Substitutions in an antibody Fv directed at a HigA2-like protein

The target is a HigA2-like helix-turn-helix domain-containing protein from a Thiotrichaceae bacterium. The site spans helices and adjoining loops, and combines nonpolar side chains, charged groups and exposed backbone.

Target sequence: MTTHQTKSSGNVFADLGIEDSANFKIRAELMMAIDQWVHSSRLKQKDAAEILGIKQSRVSDLVNGKIDKFTVDFLINLLALTEQKVELKIKAA

Starting Fv: VH: EVQLVQSGAEVKKPGESLKISCKGSGYTFTDHSIGWVRQMPGKGLEWMGVINPRYSLTRYSPSFQGQVTISADKSISTAYLQWSSLKASDTAMYYCARDSGIANVGSVIYSLDVWGKGTTVTVSS VL: QSVLTQPPSASGTPGQRVTISCSGSSSDDDDYLIYWYQQLPGTAPKLFIYRNNKRPSGVPDRFSGSKSGTSASLAISGLRSEDEADYYCAAFNLDRSTAVFGTGTKVTVL

A model of the two together, with the target as the first chain:
């Protein structure tokens, strides 16, 4: 069982015109977790796509960080296919 | 061995309430969602809804939203399907089934790898 | 909302190959996962194919799934009398988190 805890990366998205959007940060962190799964598995993009059951172009978009092509729901469902265990922590402001 | 054990057959009258159960064993109950599937006599399979038992998060098929309640008691590894007022058209076989995806973040992939044997519900006046 | 259409029936003699189609409306941009279930008379469905073409442990390799373009199919090679059952495809839209069962196909072994 693999547990991921996504790191905060500050104002990394300012040059994209989106500053500290929670939805954008969540999508970025989920994409990084899936990207790490692809690389740690030493899979070609074609092989990752076959294992996941999705288009190779979609895997390419993910590893190239094309965040606007993905929703939180898609990425959460995709993470389930990688058999990773992810927990959300909500902190009081 | 992973198993889902469903409660026994029910014979009811219109207007009565009913709650049927699905107990999971042989796996970590809160790691997998449980889906409910209806099969009316002589008909195909229909999605009713799904529950993530770790967070008690439910999603209903549009046809069943507001018609049934799906719930779970994770302390006893049991999911439930419930009607407040049965109709004759609720006469069917009801299956529970486990989603194979890891559901720790509320994900569902609708890959039903383990099925209960079903609960027959008959509603007649 | 979308309907997955299957032929109502299919048949073959022992040893033959039977193919069941599964088709529905889809968005070109969405990713779909296709599943197949076998339902023997009087029993619960059983997962036979998941994620388009993968077989769970215990499912004979004469069952194969494929997905091409806008359609999917289940093939049963070396048809046997115990294969006589109802077969349902199902689709999960990963982008919209929606799922639907196909209309079902009764396979008869002649």
């Amino acid at each position: 069982m693999t547990t991921h805890q996504t790191k905060s990366s500050g104002n990394v998205f300012a040059d994209l015109g989106i500053e500290d959007s929670a939805n954008f940060k969540i999508r970025a962190e989920l994409m990084m977790a899936i990207d790490q799964w692809v690389h740690s598995s030493r899979l070609k993009q074609k092989d990752a796509a076959e294992i996941l059951g999705i288009k190779q172009s979609r895997v390419s978009d993910l590893v190239n960080g094309k965040i606007d092509k993905f929703t939180v729901d898609f990425l959460i469902n995709l993470l389930a296919l990688t058999e990773q265990k992810v927990e959300l922590k909500i902190k009081a402001a | 061995e992973v198993q889902l054990v469903q409660s026994g057959a029910e014979v009811k009258k219109p207007g009565e309430s009913l709650k049927i159960s699905c107990k999971g064993s042989g796996y970590t109950f809160t790691d997998h969602s449980i889906g409910w599937v209806r099969q009316m006599p002589g008909k195909g399979l229909e999605w009713m809804g799904v529950i993530n038992p770790r967070y008690s998060l439910t999603r209903y098929s549009p046809s069943f939203q507001g018609q049934v309640t799906i719930s779970a008691d994770k302390s006893i590894s049991t999911a439930y399907l419930q009607w407040s007022s049965l109709k004759a058209s609720d006469t069917a076989m009801y299956y529970c089934a486990r989603d194979s995806g890891i559901a720790n973040v509320g994900s569902v992939i609708y890959s039903l790898d383990v099925w209960g044997k079903g609960t027959t519900v008959t509603v007649s006046s | 909302q979308s309907v997955l259409t299957q032929p109502p029936s299919a048949s073959g003699t022992p040893g033959q190959r039977v193919t069941i189609s599964c088709s529905g409306s889809s968005s070109d941009d969405d990713d779909y996962l296709i599943y197949w279930y076998q339902q023997l008379p009087g029993t619960a469905p059983k997962l036979f194919i998941y994620r388009n073409n993968k077989r769970p442990s215990g499912v004979p390799d004469r069952f194969s799934g494929s997905k091409s373009g806008t359609s999917a199919s289940l093939a049963i090679s070396g048809l046997r009398s115990e294969d006589e059952a109802d077969y349902y495809c199902a689709a999960f839209n990963l982008d919209r988190s929606t799922a639907v069962f196909g209309t079902g196909t009764k396979v008869t072994v002649l």

The light chain initially meets the target around E50 to R58 and at F74, N77 and L81, while heavy-chain CDR-H3 reaches I76, K85 and V86. Numbering is sequential along each chain, and residues without a chain label belong to the target. All structures and effects described here come from computation, not from laboratory measurement. Each design is built on and compared with the reference, the best design so far.

1. Heavy-chain S107H alters a serine that grazes N77, and light-chain K54N replaces a lysine that rests on I51 and forms a salt bridge with E50 and a hydrogen bond to its backbone. Predicted binding is weaker. The histidine remains marginal and the asparagine makes no lasting contact, so the lost charge pair is a likely cause.

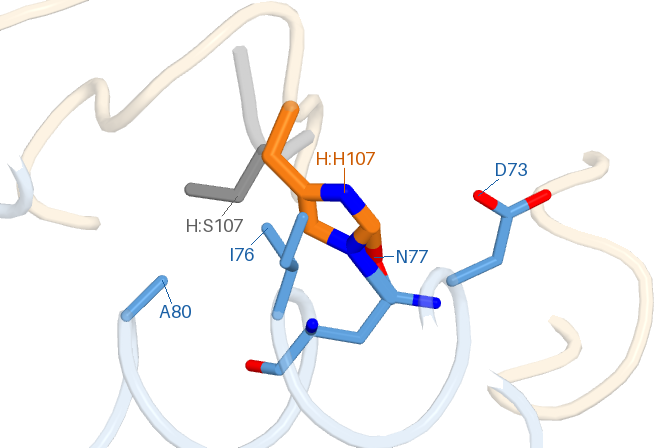
Heavy-chain S107H, with the old side chain in gray, the new one in orange, and target D73, I76, N77 and A80 in blue. Throughout, dashed lines are the polar contacts of just the one model drawn; only those that persist from model to model count as bonds in the text.

2. Heavy-chain S107R changes the same serine, while light-chain L94S replaces a CDR-L3 leucine lying against F74 and N77. The pair is expected to hurt greatly. The complex cannot be modelled reliably, although a small polar serine would plausibly cover F74 poorly.

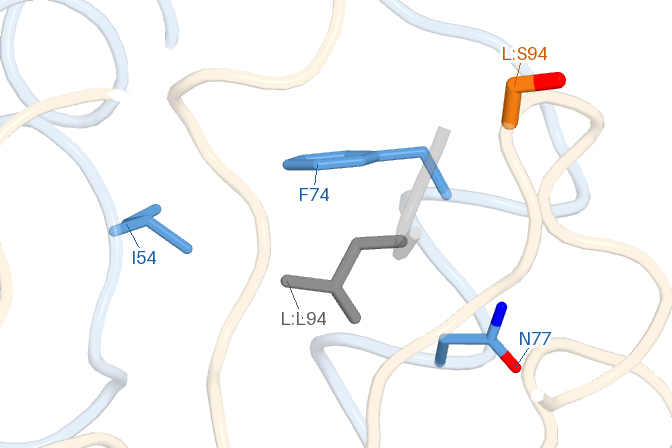
Light-chain L94S, overlaid on the reference pose, near target I54, F74 and N77.

3. Heavy-chain G106W/S107D changes adjacent CDR-H3 residues that lightly touch I76 and N77, respectively. This design is expected to be a much weaker binder. Its placement is uncertain; tryptophan may crowd the loop, or aspartate may be repelled by D73.

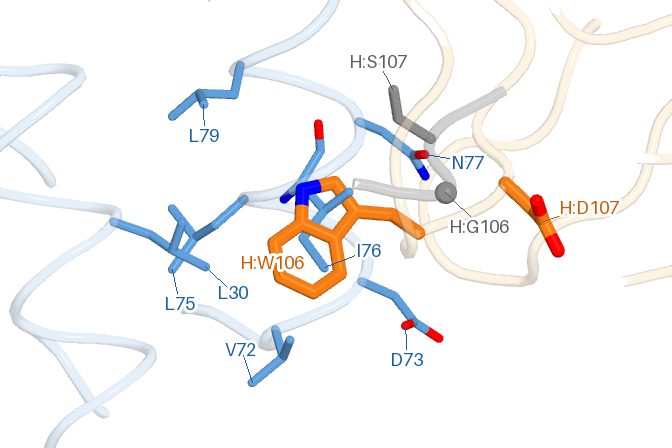
Heavy-chain G106W/S107D, overlaid on the reference pose, near target D73, I76 and N77.

4. Light-chain L33V/L94V shortens two leucines, the first contacting G53 and L81, the second F74 and N77. Predicted binding is far weaker. No dependable arrangement emerges, perhaps because valine, though still hydrophobic, lacks the reach and shape of leucine.

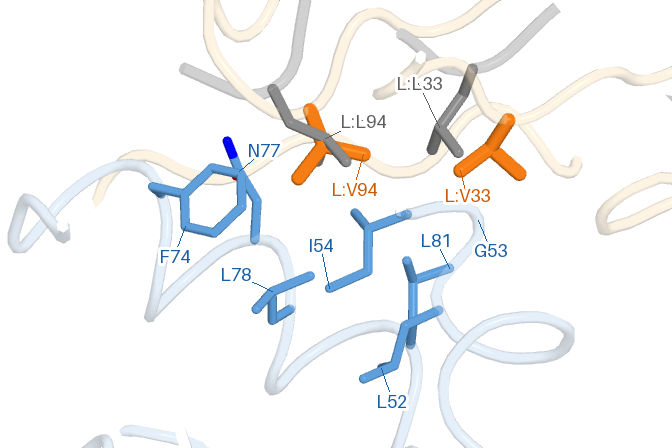
Light-chain L33V/L94V with target G53, F74, N77 and L81.

5. Heavy-chain V105T/V108P replaces one valine lying against I76 and V86 and another whose backbone hydrogen-bonds to N77. The substitutions are expected to hurt. Neither new residue keeps a stable contact. Threonine brings a hydroxyl to a nonpolar patch, and proline restricts the backbone and lacks an amide hydrogen, so either could be responsible.

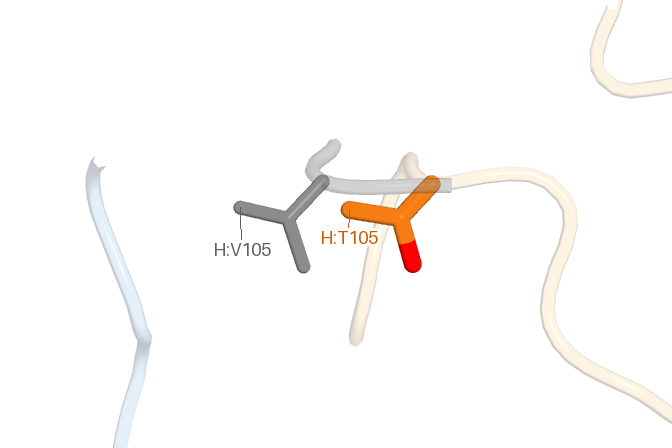
Heavy-chain V105T, with the reference binder overlaid on the new pose and no target residue near enough to draw.

6. Heavy-chain N104L replaces an asparagine resting on K85, and light-chain L94I rearranges the side chain against F74 and N77. A much weaker binder is expected. Without a reliable model the cause is unclear, but branching close to the backbone may fit poorly beside F74.

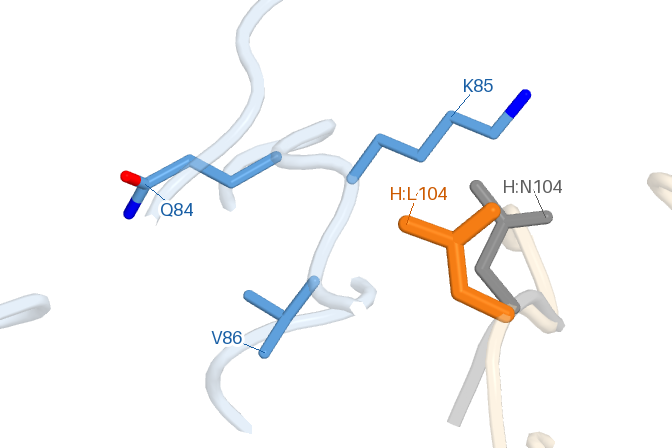
Heavy-chain N104L, overlaid on the reference pose, beside target Q84, K85 and V86.

7. Heavy-chain Y55E changes a residue with no lasting target contact, and light-chain D95N neutralizes an aspartate that forms a salt bridge with R58 and touches F74. Predicted binding is stronger, and both substitutions pass into the reference. The asparagine keeps F74 and trades the salt bridge for a hydrogen bond to T71, while light-chain S97 gains one to D73. A neutral loop may sit more easily beside acidic D73, though the glutamate, still without steady contact, could also contribute.

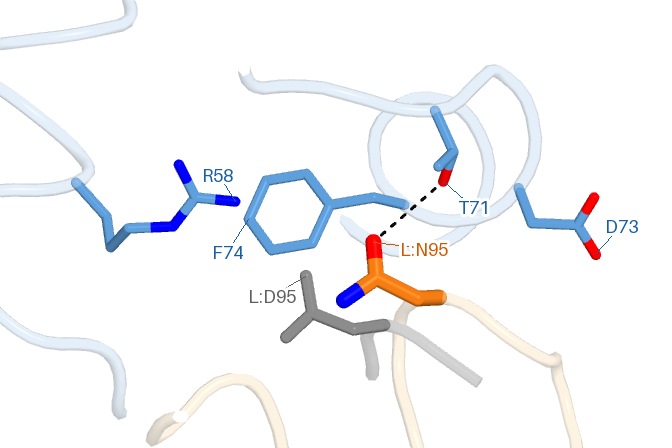
Light-chain D95N among target R58, T71, D73 and F74.

8. Heavy-chain R59H alters an arginine that brushes D73, and light-chain S97N a serine hydrogen-bonded to D73 and N77. Together they are expected to hurt. The histidine has no stable contact and the asparagine bonds only to N77, suggesting that engagement of D73 matters.

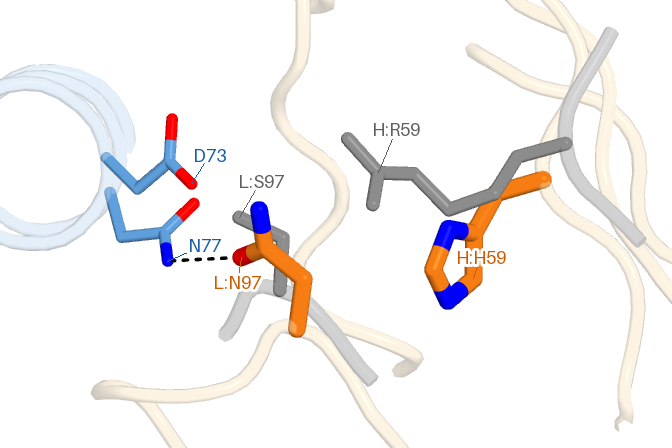
Light-chain S97N and heavy-chain R59H with target D73 and N77.

9. Heavy-chain R54T removes a positive charge near K85, and light-chain L33M replaces the leucine against G53 and L81. Predicted binding is weaker. The like-charge pairing disappears and heavy-chain N104 gains contact with I76, but methionine retains only L81. Poorer packing at G53 may outweigh any electrostatic relief.

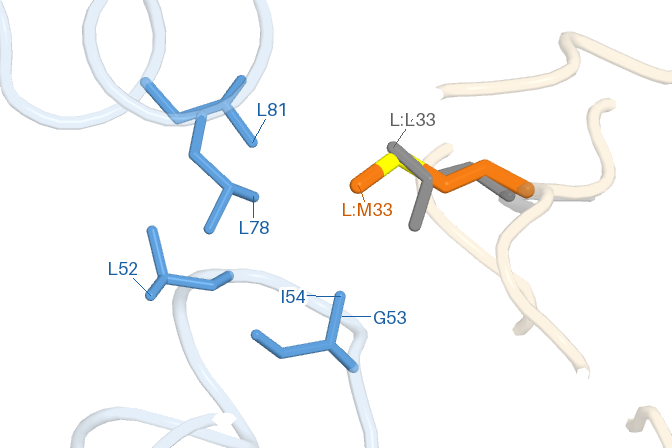
Light-chain L33M near target G53, I54 and L81.

10. Heavy-chain N104I replaces an asparagine that now hydrogen-bonds to the backbone of Q84 and V86 and rests against K85 and V86; light-chain D30E lengthens a residue without stable contact. The design is expected to be a weaker binder. Isoleucine meets I76, L79, A80 and V86, and glutamate forms a salt bridge with K55. These additions apparently fail to repay the lost backbone hydrogen bonds.

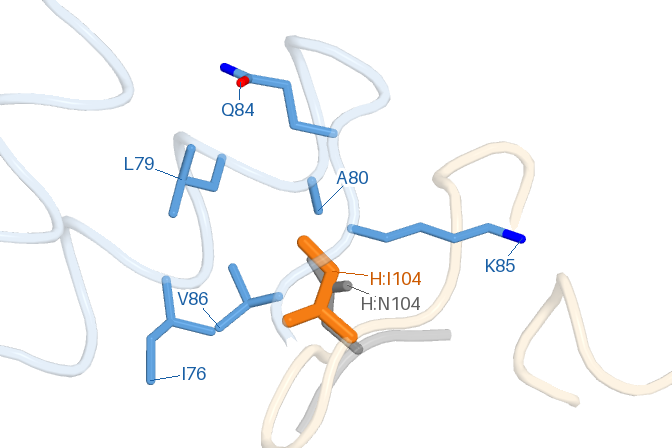
Heavy-chain N104I with target I76, L79, A80 and Q84 to V86.

11. Light-chain Y32N/L94D changes a tyrosine that skims G53 and the leucine covering F74, whose backbone now hydrogen-bonds to F74 and N77. This is expected to hurt severely. The binding geometry is unresolved, but placing a carboxylate against an aromatic ring is probably costly.

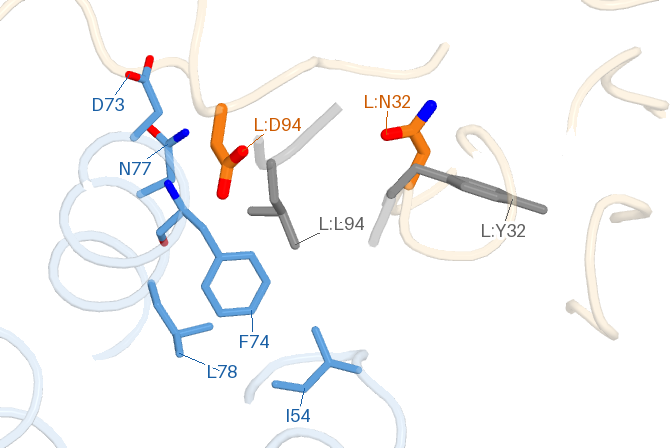
Light-chain Y32N/L94D, overlaid on the reference pose, near target I54, D73, F74 and N77.

12. Light-chain R51G/N52P replaces CDR-L2 residues that hydrogen-bond to the backbone of I51 and G53, respectively; the arginine also touches L81. Predicted binding is much weaker. Both bonds vanish, as do those from light-chain N53 and light-chain K54 to E50, although proline rests on G53 and light-chain K67 bonds to the G53 backbone. The spread of losses suggests an altered loop shape.

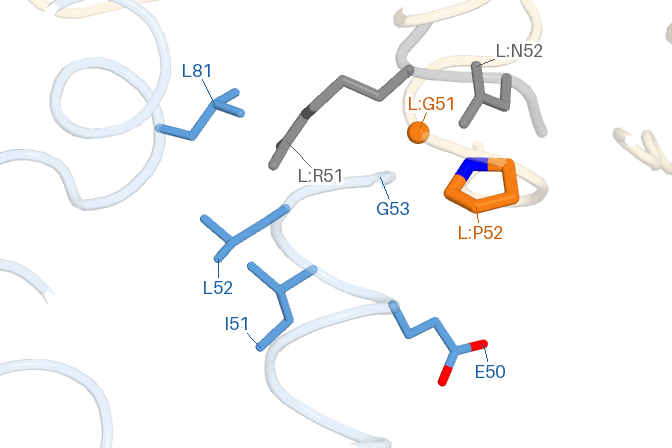
Light-chain R51G/N52P beside target E50 to G53 and L81.

13. Heavy-chain V105L enlarges a valine now contacting V86 and L88, and light-chain L94D again replaces the leucine at F74 and N77. A far weaker binder is expected. No trustworthy pose results, as in design 11, which casts suspicion on the shared aspartate and leaves the heavy-chain substitution hard to judge.

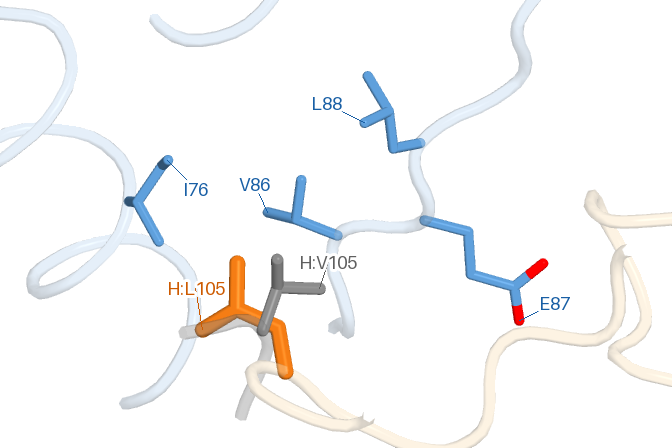
Heavy-chain V105L with target I76, V86, E87 and L88.

14. Heavy-chain N104T/Y110L replaces the asparagine bonded to the Q84 and V86 backbone and a tyrosine that hydrogen-bonds to N77 and lies against N77 and A80. The pair is expected to help, and this design becomes the reference. Threonine keeps the V86 bond and contact with K85, leucine covers A80 and L81, and heavy-chain V105 gains a backbone-to-backbone hydrogen bond with V86. Closer backbone pairing and better nonpolar packing are both plausible, and the two substitutions cannot be credited separately.

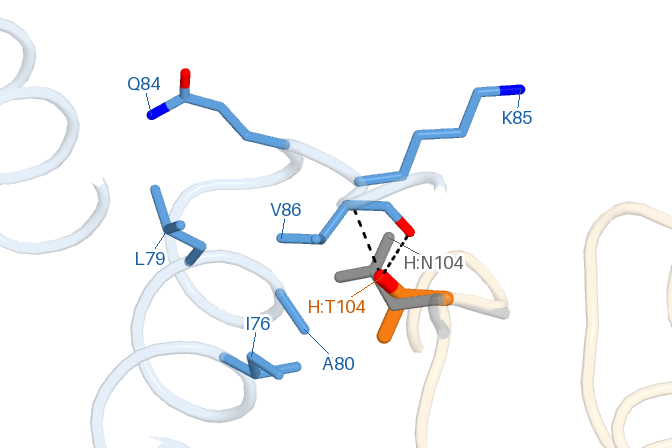
Heavy-chain N104T near target I76, A80, Q84, K85 and V86.

15. Heavy-chain V105Y replaces the valine that contacts I76 and pairs with V86, and light-chain N95E the asparagine at T71 and F74. Predicted binding is weaker. Tyrosine meets L88 instead, and glutamate only grazes T71, D73 and F74. Light-chain L94 loses its backbone bond with F74, and light-chain S97 its bond to D73. Renewed negative charge near D73 may displace CDR-L3, and tyrosine may be too bulky for the valine's place.

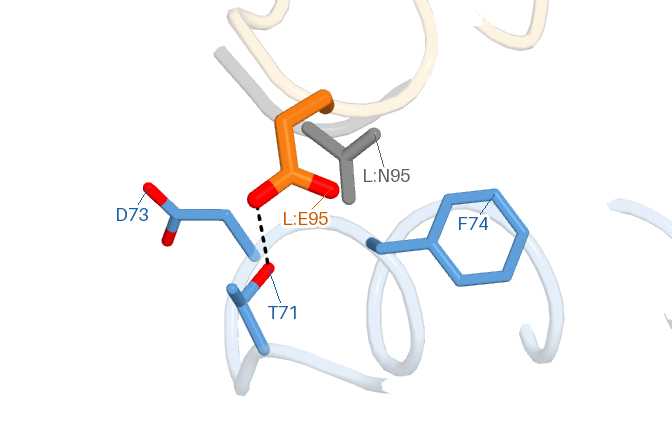
Light-chain N95E beside target T71, D73 and F74.

16. Light-chain N93Y/S97A changes an asparagine in faint contact with N77 and the serine bonded to D73 and N77. The combination is expected to hurt considerably. Tyrosine finds no lasting partner, and alanine merely brushes N77. CDR-L3 also loses hydrogen bonds to T71 and F74, and heavy-chain V105 its packing against V86, so the serine hydroxyl may help align the wider interface.

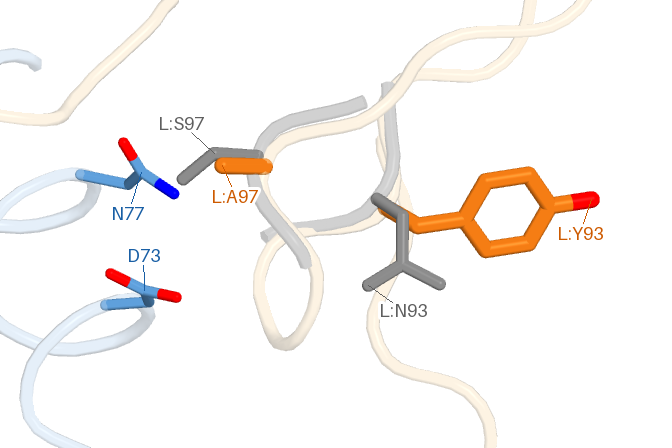
Light-chain N93Y/S97A with target D73 and N77.

17. Heavy-chain I102V trims an isoleucine resting on K85, and light-chain S97R replaces the same serine at D73 and N77. Predicted binding is far weaker. There are no reliable contacts to explain this, though arginine may be too large here despite a charge complementary to D73.

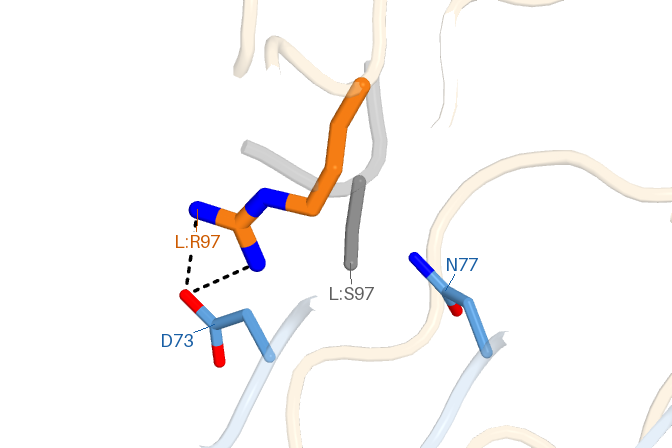
Light-chain S97R near target D73 and N77.

The best overall is design 14, carrying heavy-chain Y55E/N104T/Y110L and light-chain D95N. It is expected to be a much stronger binder than the starting Fv, and its interface is modelled with moderate confidence.

Final Fv: VH: EVQLVQSGAEVKKPGESLKISCKGSGYTFTDHSIGWVRQMPGKGLEWMGVINPRESLTRYSPSFQGQVTISADKSISTAYLQWSSLKASDTAMYYCARDSGIATVGSVILSLDVWGKGTTVTVSS VL: QSVLTQPPSASGTPGQRVTISCSGSSSDDDDYLIYWYQQLPGTAPKLFIYRNNKRPSGVPDRFSGSKSGTSASLAISGLRSEDEADYYCAAFNLNRSTAVFGTGTKVTVL

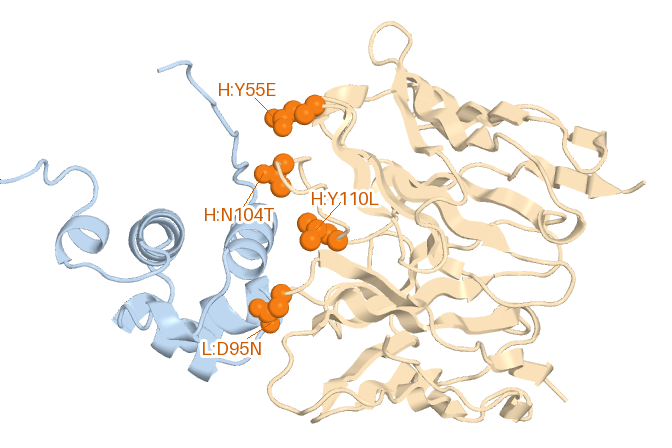
The final complex, with the target in pale blue, the binder in pale orange, and side chains that differ from the start as orange spheres.

Around T71, D73, F74 and N77, the predictions favor leucine at light-chain 94, a neutral amide at light-chain 95 and a small hydroxyl at light-chain 97, with heavy-chain R59 pairing with D73. Every design that replaces light-chain L94 fares far worse, although each also carries a second substitution.

Along K85 and V86, they favor a compact hydrogen-bonding residue such as threonine at heavy-chain 104 and valine at heavy-chain 105. Leucines at heavy-chain 110 and light-chain 33 cover L81, while the polar side chains of light-chain 51 to 54 engage E50 and the neighboring backbone.

Because all substitutions come in pairs, these preferences remain inferences. The predictions argue against acidic residues at light-chain 94 and 95, bulky ones at heavy-chain 105 to 107 or light-chain 97, proline in place of hydrogen-bonding loop residues, and extra hydrophobic contact gained at the expense of bonds to the target backbone.